Redesigning a minibinder for a Boletus edulis protein

The target is a ribonuclease H1 N-terminal domain-containing protein from Boletus edulis BED1, possibly a single domain of it.

Target sequence: MPVVTAPPVPTLLDSPVTTVKVNGQTIYRKTYKGTDFDVPKEDSEGPFYVITKGYRIGIIDNWGVASDAVTGVSGAVFCKVDTMEAALAKMLRAIDSKAAKVLEKK

Starting binder: SSGGSSDDDRNPDLRRNLYRIIDTALEDIERYGSPEARSLRRRFERLKAAGAPNRRLRALHEEAKAALEEAKRR

In silico complex, binder last:
Amino acid sequence: MPVVTAPPVPTLLDSPVTTVKVNGQTIYRKTYKGTDFDVPKEDSEGPFYVITKGYRIGIIDNWGVASDAVTGVSGAVFCKVDTMEAALAKMLRAIDSKAAKVLEKK
Amino acid sequence: SSGGSSDDDRNPDLRRNLYRIIDTALEDIERYGSPEARSLRRRFERLKAAGAPNRRLRALHEEAKAALEEAKRR
Repeated sequence: MPVVTAPPVPTLLDSPVTTVKVNGQTIYRKTYKGTDFDVPKEDSEGPFYVITKGYRIGIIDNWGVASDAVTGVSGAVFCKVDTMEAALAKMLRAIDSKAAKVLEKK
Repeated sequence: SSGGSSDDDRNPDLRRNLYRIIDTALEDIERYGSPEARSLRRRFERLKAAGAPNRRLRALHEEAKAALEEAKRR
């Protein structure tokens, strides 16, 4: 039973997506184990910025938006990956390990 | 913002994250072949070598974000 506890991708892919508009931009969100996180539109080709600790957490495909979540905050954790599957795996793993955290802005 | 600026300017975790943040922006600008990329990269290296305070790194990042948006519009 190696790493079986880590593959929630099929469950997440079935979960509902909500939408929020901010300044005319559509922001999509998913929820996993009670944690909300940003996702890009389904047909995004990346690049994908995965933010596991920041003012917002999730998978964002625009650097302007992504960097706002990680700039000026101590302890921010993010990375850039090339595929949505890799991005989801990283995000879900961070939630499962309790490493995902929305940090407070000062 | 006014208060605590000296602590933020020398915070090593903020500095390391700023290095990664700026490098990420520069890599994206470079992928577009933007003419601003070389100048911005050179300024980044100079700020790193000088041990510049984090507020200067943040200012460079603002310029890099603007250059990236411009590169995308071409």

All the structures and binding outcomes here were computed, and none was measured in an experiment.

The first variant, R20F, was far less likely to bind, by the model. In the binder's second helix, R20 had rested against F78 on a target strand and hydrogen bonded to its backbone. With phenylalanine there, the binder could not be placed reliably. An aromatic ring can stack but cannot donate a hydrogen bond, which may have been the problem.

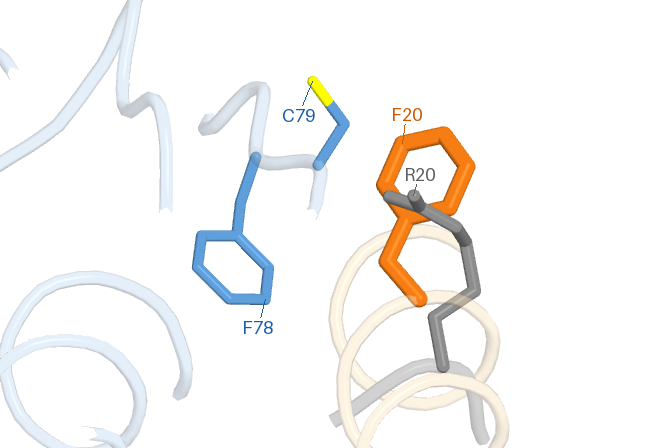
R20F beside target F78 and C79, with the old side chain in gray, the new one in orange and target residues in blue. Throughout, dashed lines are the polar contacts of just the one model drawn; some don't hold up in repeat predictions, and the text doesn't count them.

With D28H, R31Q and K65N together, computed binding dropped sharply. D28 had made a hydrogen bond to target Y49 and a salt bridge with target K80, while K65, in the fourth helix, had paired with target D68. The model gave no trustworthy complex. Losing those charge pairs plausibly outweighed any relief from moving R31's positive charge away from K80.

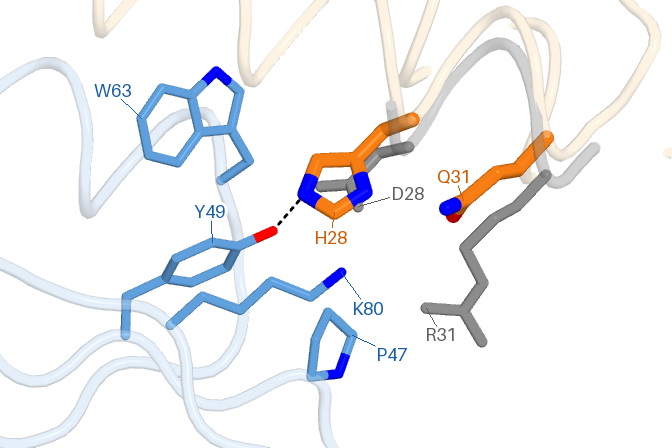
D28H and R31Q near target P47, Y49, W63 and K80.

The pair N17D and L68I was predicted to be strongly deleterious. N17 had only grazed the target loop at V73 and A76, and the binder's L68 had leaned on target W63. The new binding mode was too uncertain to read, so either a negative charge beside the loop or a reshaped side chain at W63 could have been responsible.

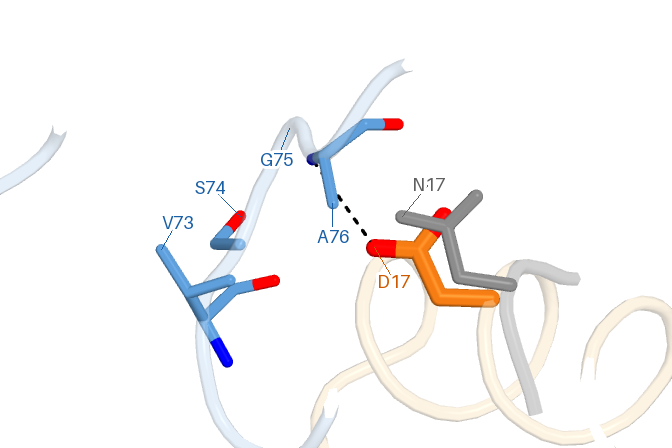
N17D next to the target loop from V73 to A76.

Predicted affinity was lower for A25L. Leucine lay against target W63, as alanine had, but its neighbors rearranged. The binder's H61 traded its hydrogen bond to W63 for one to target S67, the backbone of I21 bonded to W63, and K65 settled against target G64. Leucine may have been too long to fit without shifting the interface.

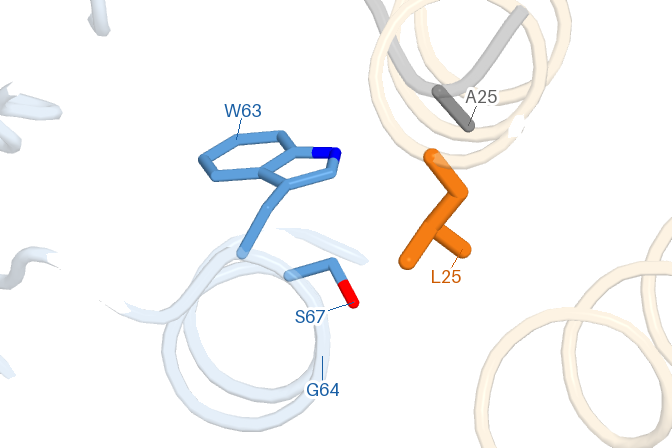
A25L with target W63, G64 and S67.

Combining A25L with E69D also gave what was expected to be a weaker binder than the parent sequence. E69 had made only glancing contact with target N62, and this time the model could not settle on an arrangement. Shortening the acid evidently did not rescue the leucine.

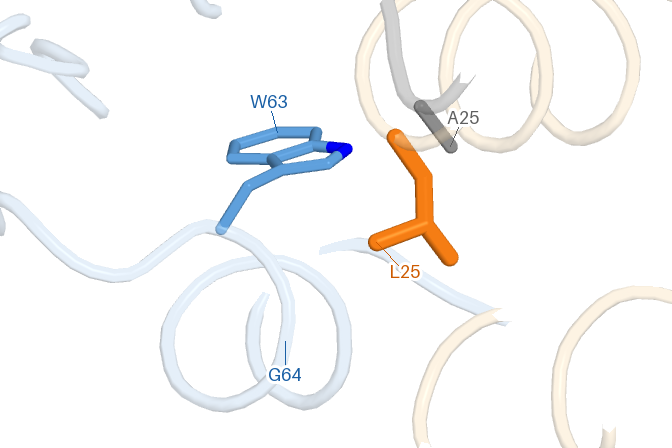
A25L beside target W63 and G64.

Computed binding went down with I21V, Y32R and A67V. I21 had nestled among target W63, V70, T71 and F78, whereas the smaller valine reached only W63 and F78. The salt bridge from D28 to target K80 also disappeared. Positions 32 and 67 had no lasting target contact before or after, but indirect effects were possible, so no single swap could be blamed.

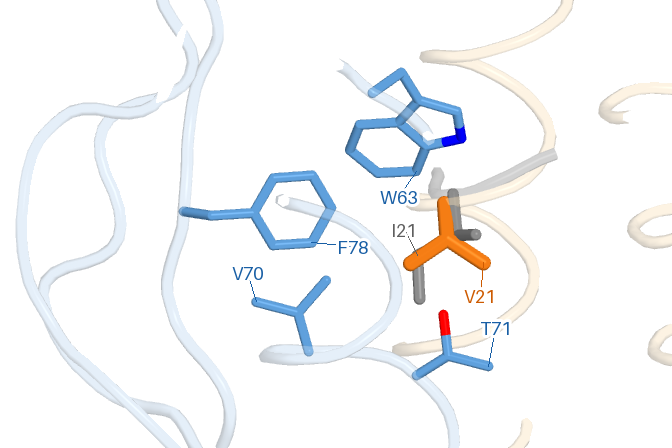
I21V among target W63, V70, T71 and F78.

R20K was predicted to be neutral, and the parent sequence stayed as it was. Lysine kept both the packing against target F78 and the hydrogen bond to its backbone. This suggested that a flexible hydrogen bond donor mattered more here than arginine itself.

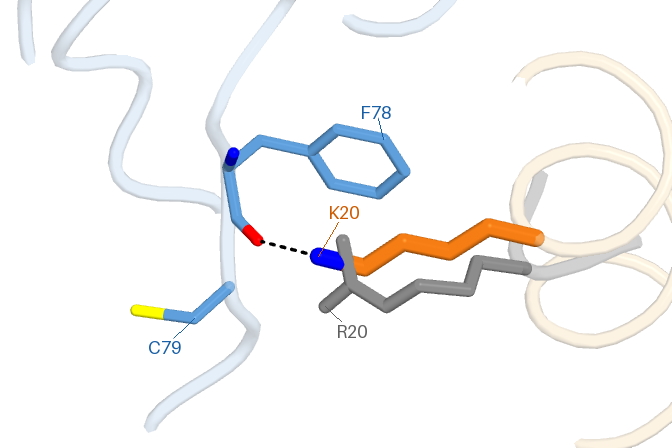
R20K alongside target F78 and C79.

The variant with R20Q and I21V was more likely to bind, by the model, and became the parent sequence. Glutamine preserved arginine's contacts with target F78, so a positive charge appeared unnecessary. Valine sat against target W63, T71 and F78 but no longer V70, and A25 eased away from W63. The slimmer pair may have let the helix seat better, although neither swap was tested alone.

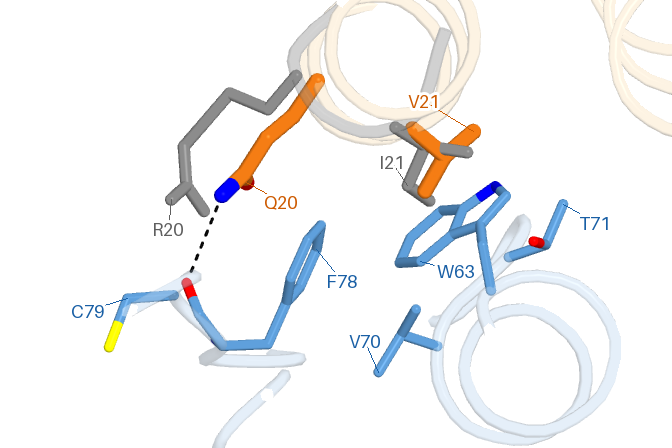
I21V and R20Q with target W63, V70, T71, F78 and C79.

Against this new parent sequence, A25G, K65H and E69Q lowered predicted affinity a great deal. Glycine, like alanine, just brushed target W63, histidine took over lysine's packing on that ring, and Q69 lost the faint contact with target N62. Elsewhere, N17 gave up a hydrogen bond to the backbone of target G72, T24 left target Y49, and V21 moved from target T71 toward S67. Glycine tends to loosen helices and may have contributed to the shift.

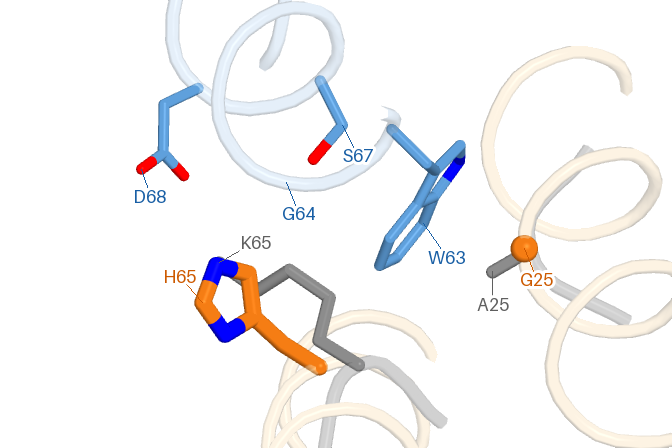
K65H and A25G near target W63, G64, S67 and D68.

R58W on its own was expected to be a much weaker binder. R58, in the fourth helix, had scarcely reached target G72, while tryptophan pressed against both T71 and G72. The added contact did not explain the loss, though a large, rigid ring might have crowded that loop.

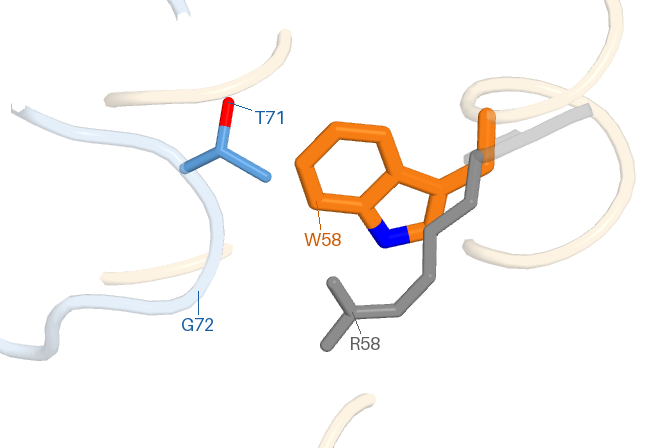
R58W at target T71 and G72.

Swapping in N17K and T24M made binding far less likely, by the model. In the parent sequence, N17 hydrogen bonded to the backbone of target V70, G72 and V73, but lysine reached to A76 instead. Methionine kept threonine's contacts with target Y49 and W63 and extended to F78 and K80. Although D13 gained bonds to the target loop, Q20 lost its bond to F78 and D28 its bond to Y49. The longer side chains seemed to have displaced a well-matched polar network.

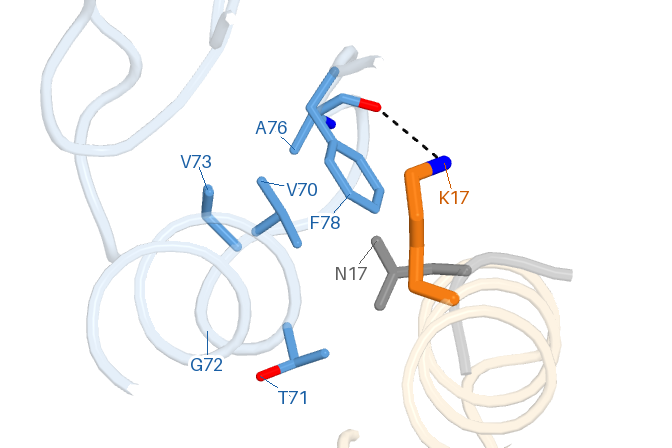
N17K with target V70, T71, G72, V73, A76 and F78.

R31K with L68V was predicted to be deleterious. Unlike R31, the lysine stayed clear of the like charge on target K80, but valine fell short of target W63, which leucine had covered. The lost hydrophobic contact was the more obvious suspect, though the swaps were not separated.

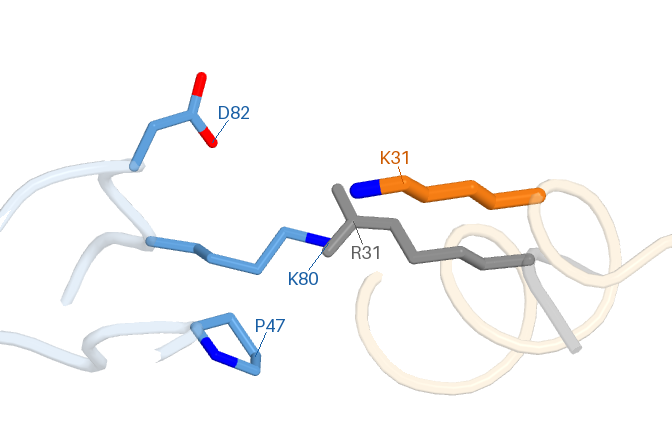
R31K near target P47, K80 and D82.

Computed binding fell steeply for N17L and K65R. N17 had been bonded to the target backbone around G72, and K65 had lain against target W63. No dependable structure of the complex emerged. Leucine is about the size of asparagine but lacks its amide, so losing those backbone bonds was a plausible cause.

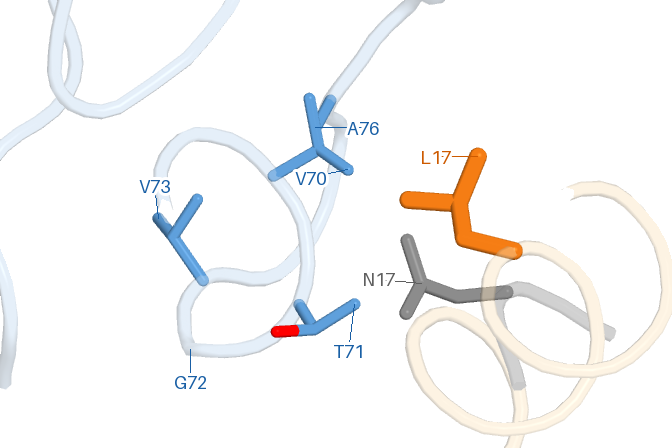
N17L beside target V70, T71, G72, V73 and A76.

Predicted affinity was much lower with R10D, E27D and R58F. Position 10, in the first helix, stayed off the target, D27 failed to keep E27's salt bridge with target K80, and F58 leaned on target T71. L14 and N17 lost contacts with target G72, and T24 came off target W63, despite new contacts along the loop. As with tryptophan, a ring at position 58 may have disturbed the fit.

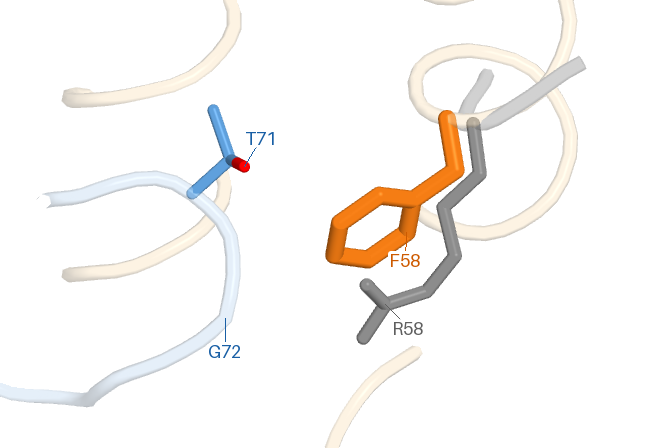
R58F next to target T71 and G72.

E27D alone left computed binding essentially unchanged and was not carried forward. This time the aspartate held the salt bridge with target K80. Either acid could apparently serve, which pointed to the other swaps, or the combination, as the source of the previous loss.

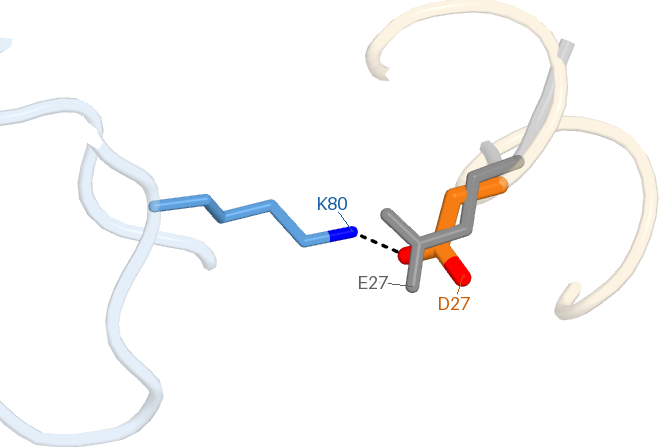
E27D and target K80.

The trio T24V, E27M and H61Q was expected to be a far weaker binder. T24 had touched target Y49 and W63, E27 had paired with target K80, and H61 had hydrogen bonded to W63. The model could not position this variant with any certainty. A hydroxyl, a charge and a ring had all gone at once, so their separate costs were unknown.

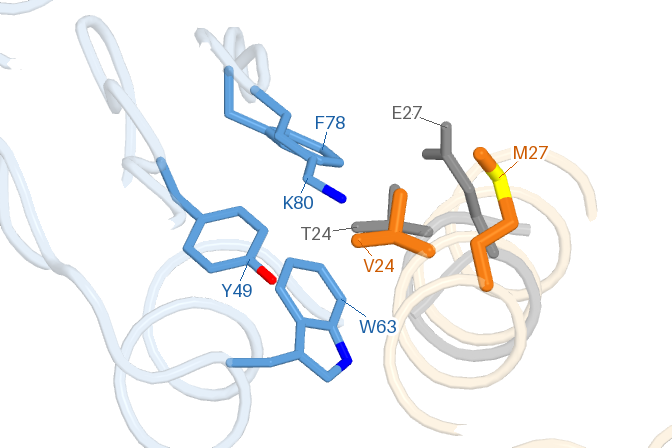
T24V and E27M with target Y49, W63, F78 and K80.

I29V was predicted to be beneficial and joined the parent sequence. Neither side chain made a sustained contact with the target, but A25, a helical turn away, regained its packing against target W63. Trimming position 29 may have adjusted how the second helix sat, though the contacts offered only that clue.

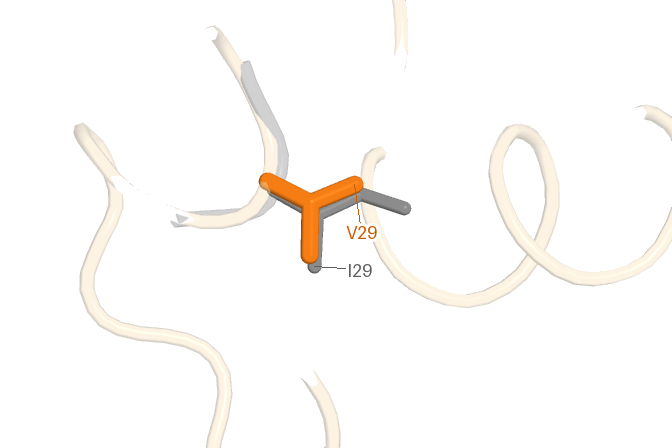
I29V, with no target residue near enough to be drawn.

Predicted affinity was higher with I22L, A25V and K65R, and all three were kept. Position 22 remained away from the target. Valine rested on target W63 as alanine had, perhaps filling the space without leucine's longer reach. Arginine kept lysine's contact with W63 and added a hydrogen bond to target S67 and a salt bridge with target D68, while D28 drew closer against target K80. Arginine's broad, charged tip seemed well suited to that helix, but the gain belonged to the group.

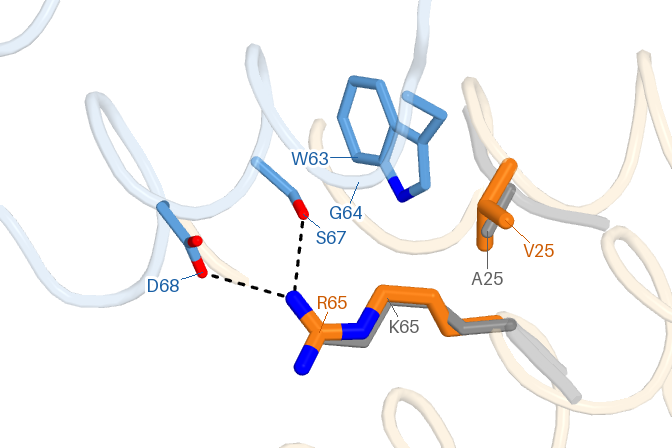
K65R and A25V with target W63, G64, S67 and D68.

That variant was the best overall, carrying R20Q, I21V, I22L, A25V, I29V and K65R. Its interface was modelled with confidence, and it was expected to be a much stronger binder than the starting design.

Final binder: SSGGSSDDDRNPDLRRNLYQVLDTVLEDVERYGSPEARSLRRRFERLKAAGAPNRRLRALHEEARAALEEAKRR

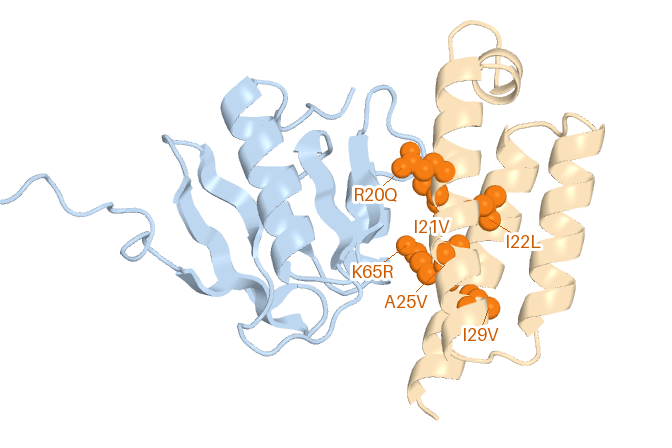
The final complex, with the target in pale blue, the binder in pale orange and side chains that differ from the start as orange spheres.

For this target, the predictions favored a binder that surrounded W63 and reached F78 with modestly sized side chains. That meant valine at binder positions 21 and 25, threonine at 24 and leucine at 68, with H61 hydrogen bonding to W63. They also favored polar partners for the target's exposed backbone: asparagine at 17 for the loop around G72, with L14 packed nearby, and a flexible donor such as glutamine at 20 for F78. At the edges, the preferred design had acids at 27 and 28 for target K80, with D28 also bonding to Y49, and arginine at 65 for target S67 and D68.

The predictions argued against phenylalanine at 20, leucine at 25 and aromatic rings at 58. Variants that replaced N17, D28 or L68, or removed the charge at 27, also fared poorly in the model, though always alongside other swaps. Extra bulk and extra contacts were no guarantee of higher predicted affinity, particularly when existing hydrogen bonds were lost.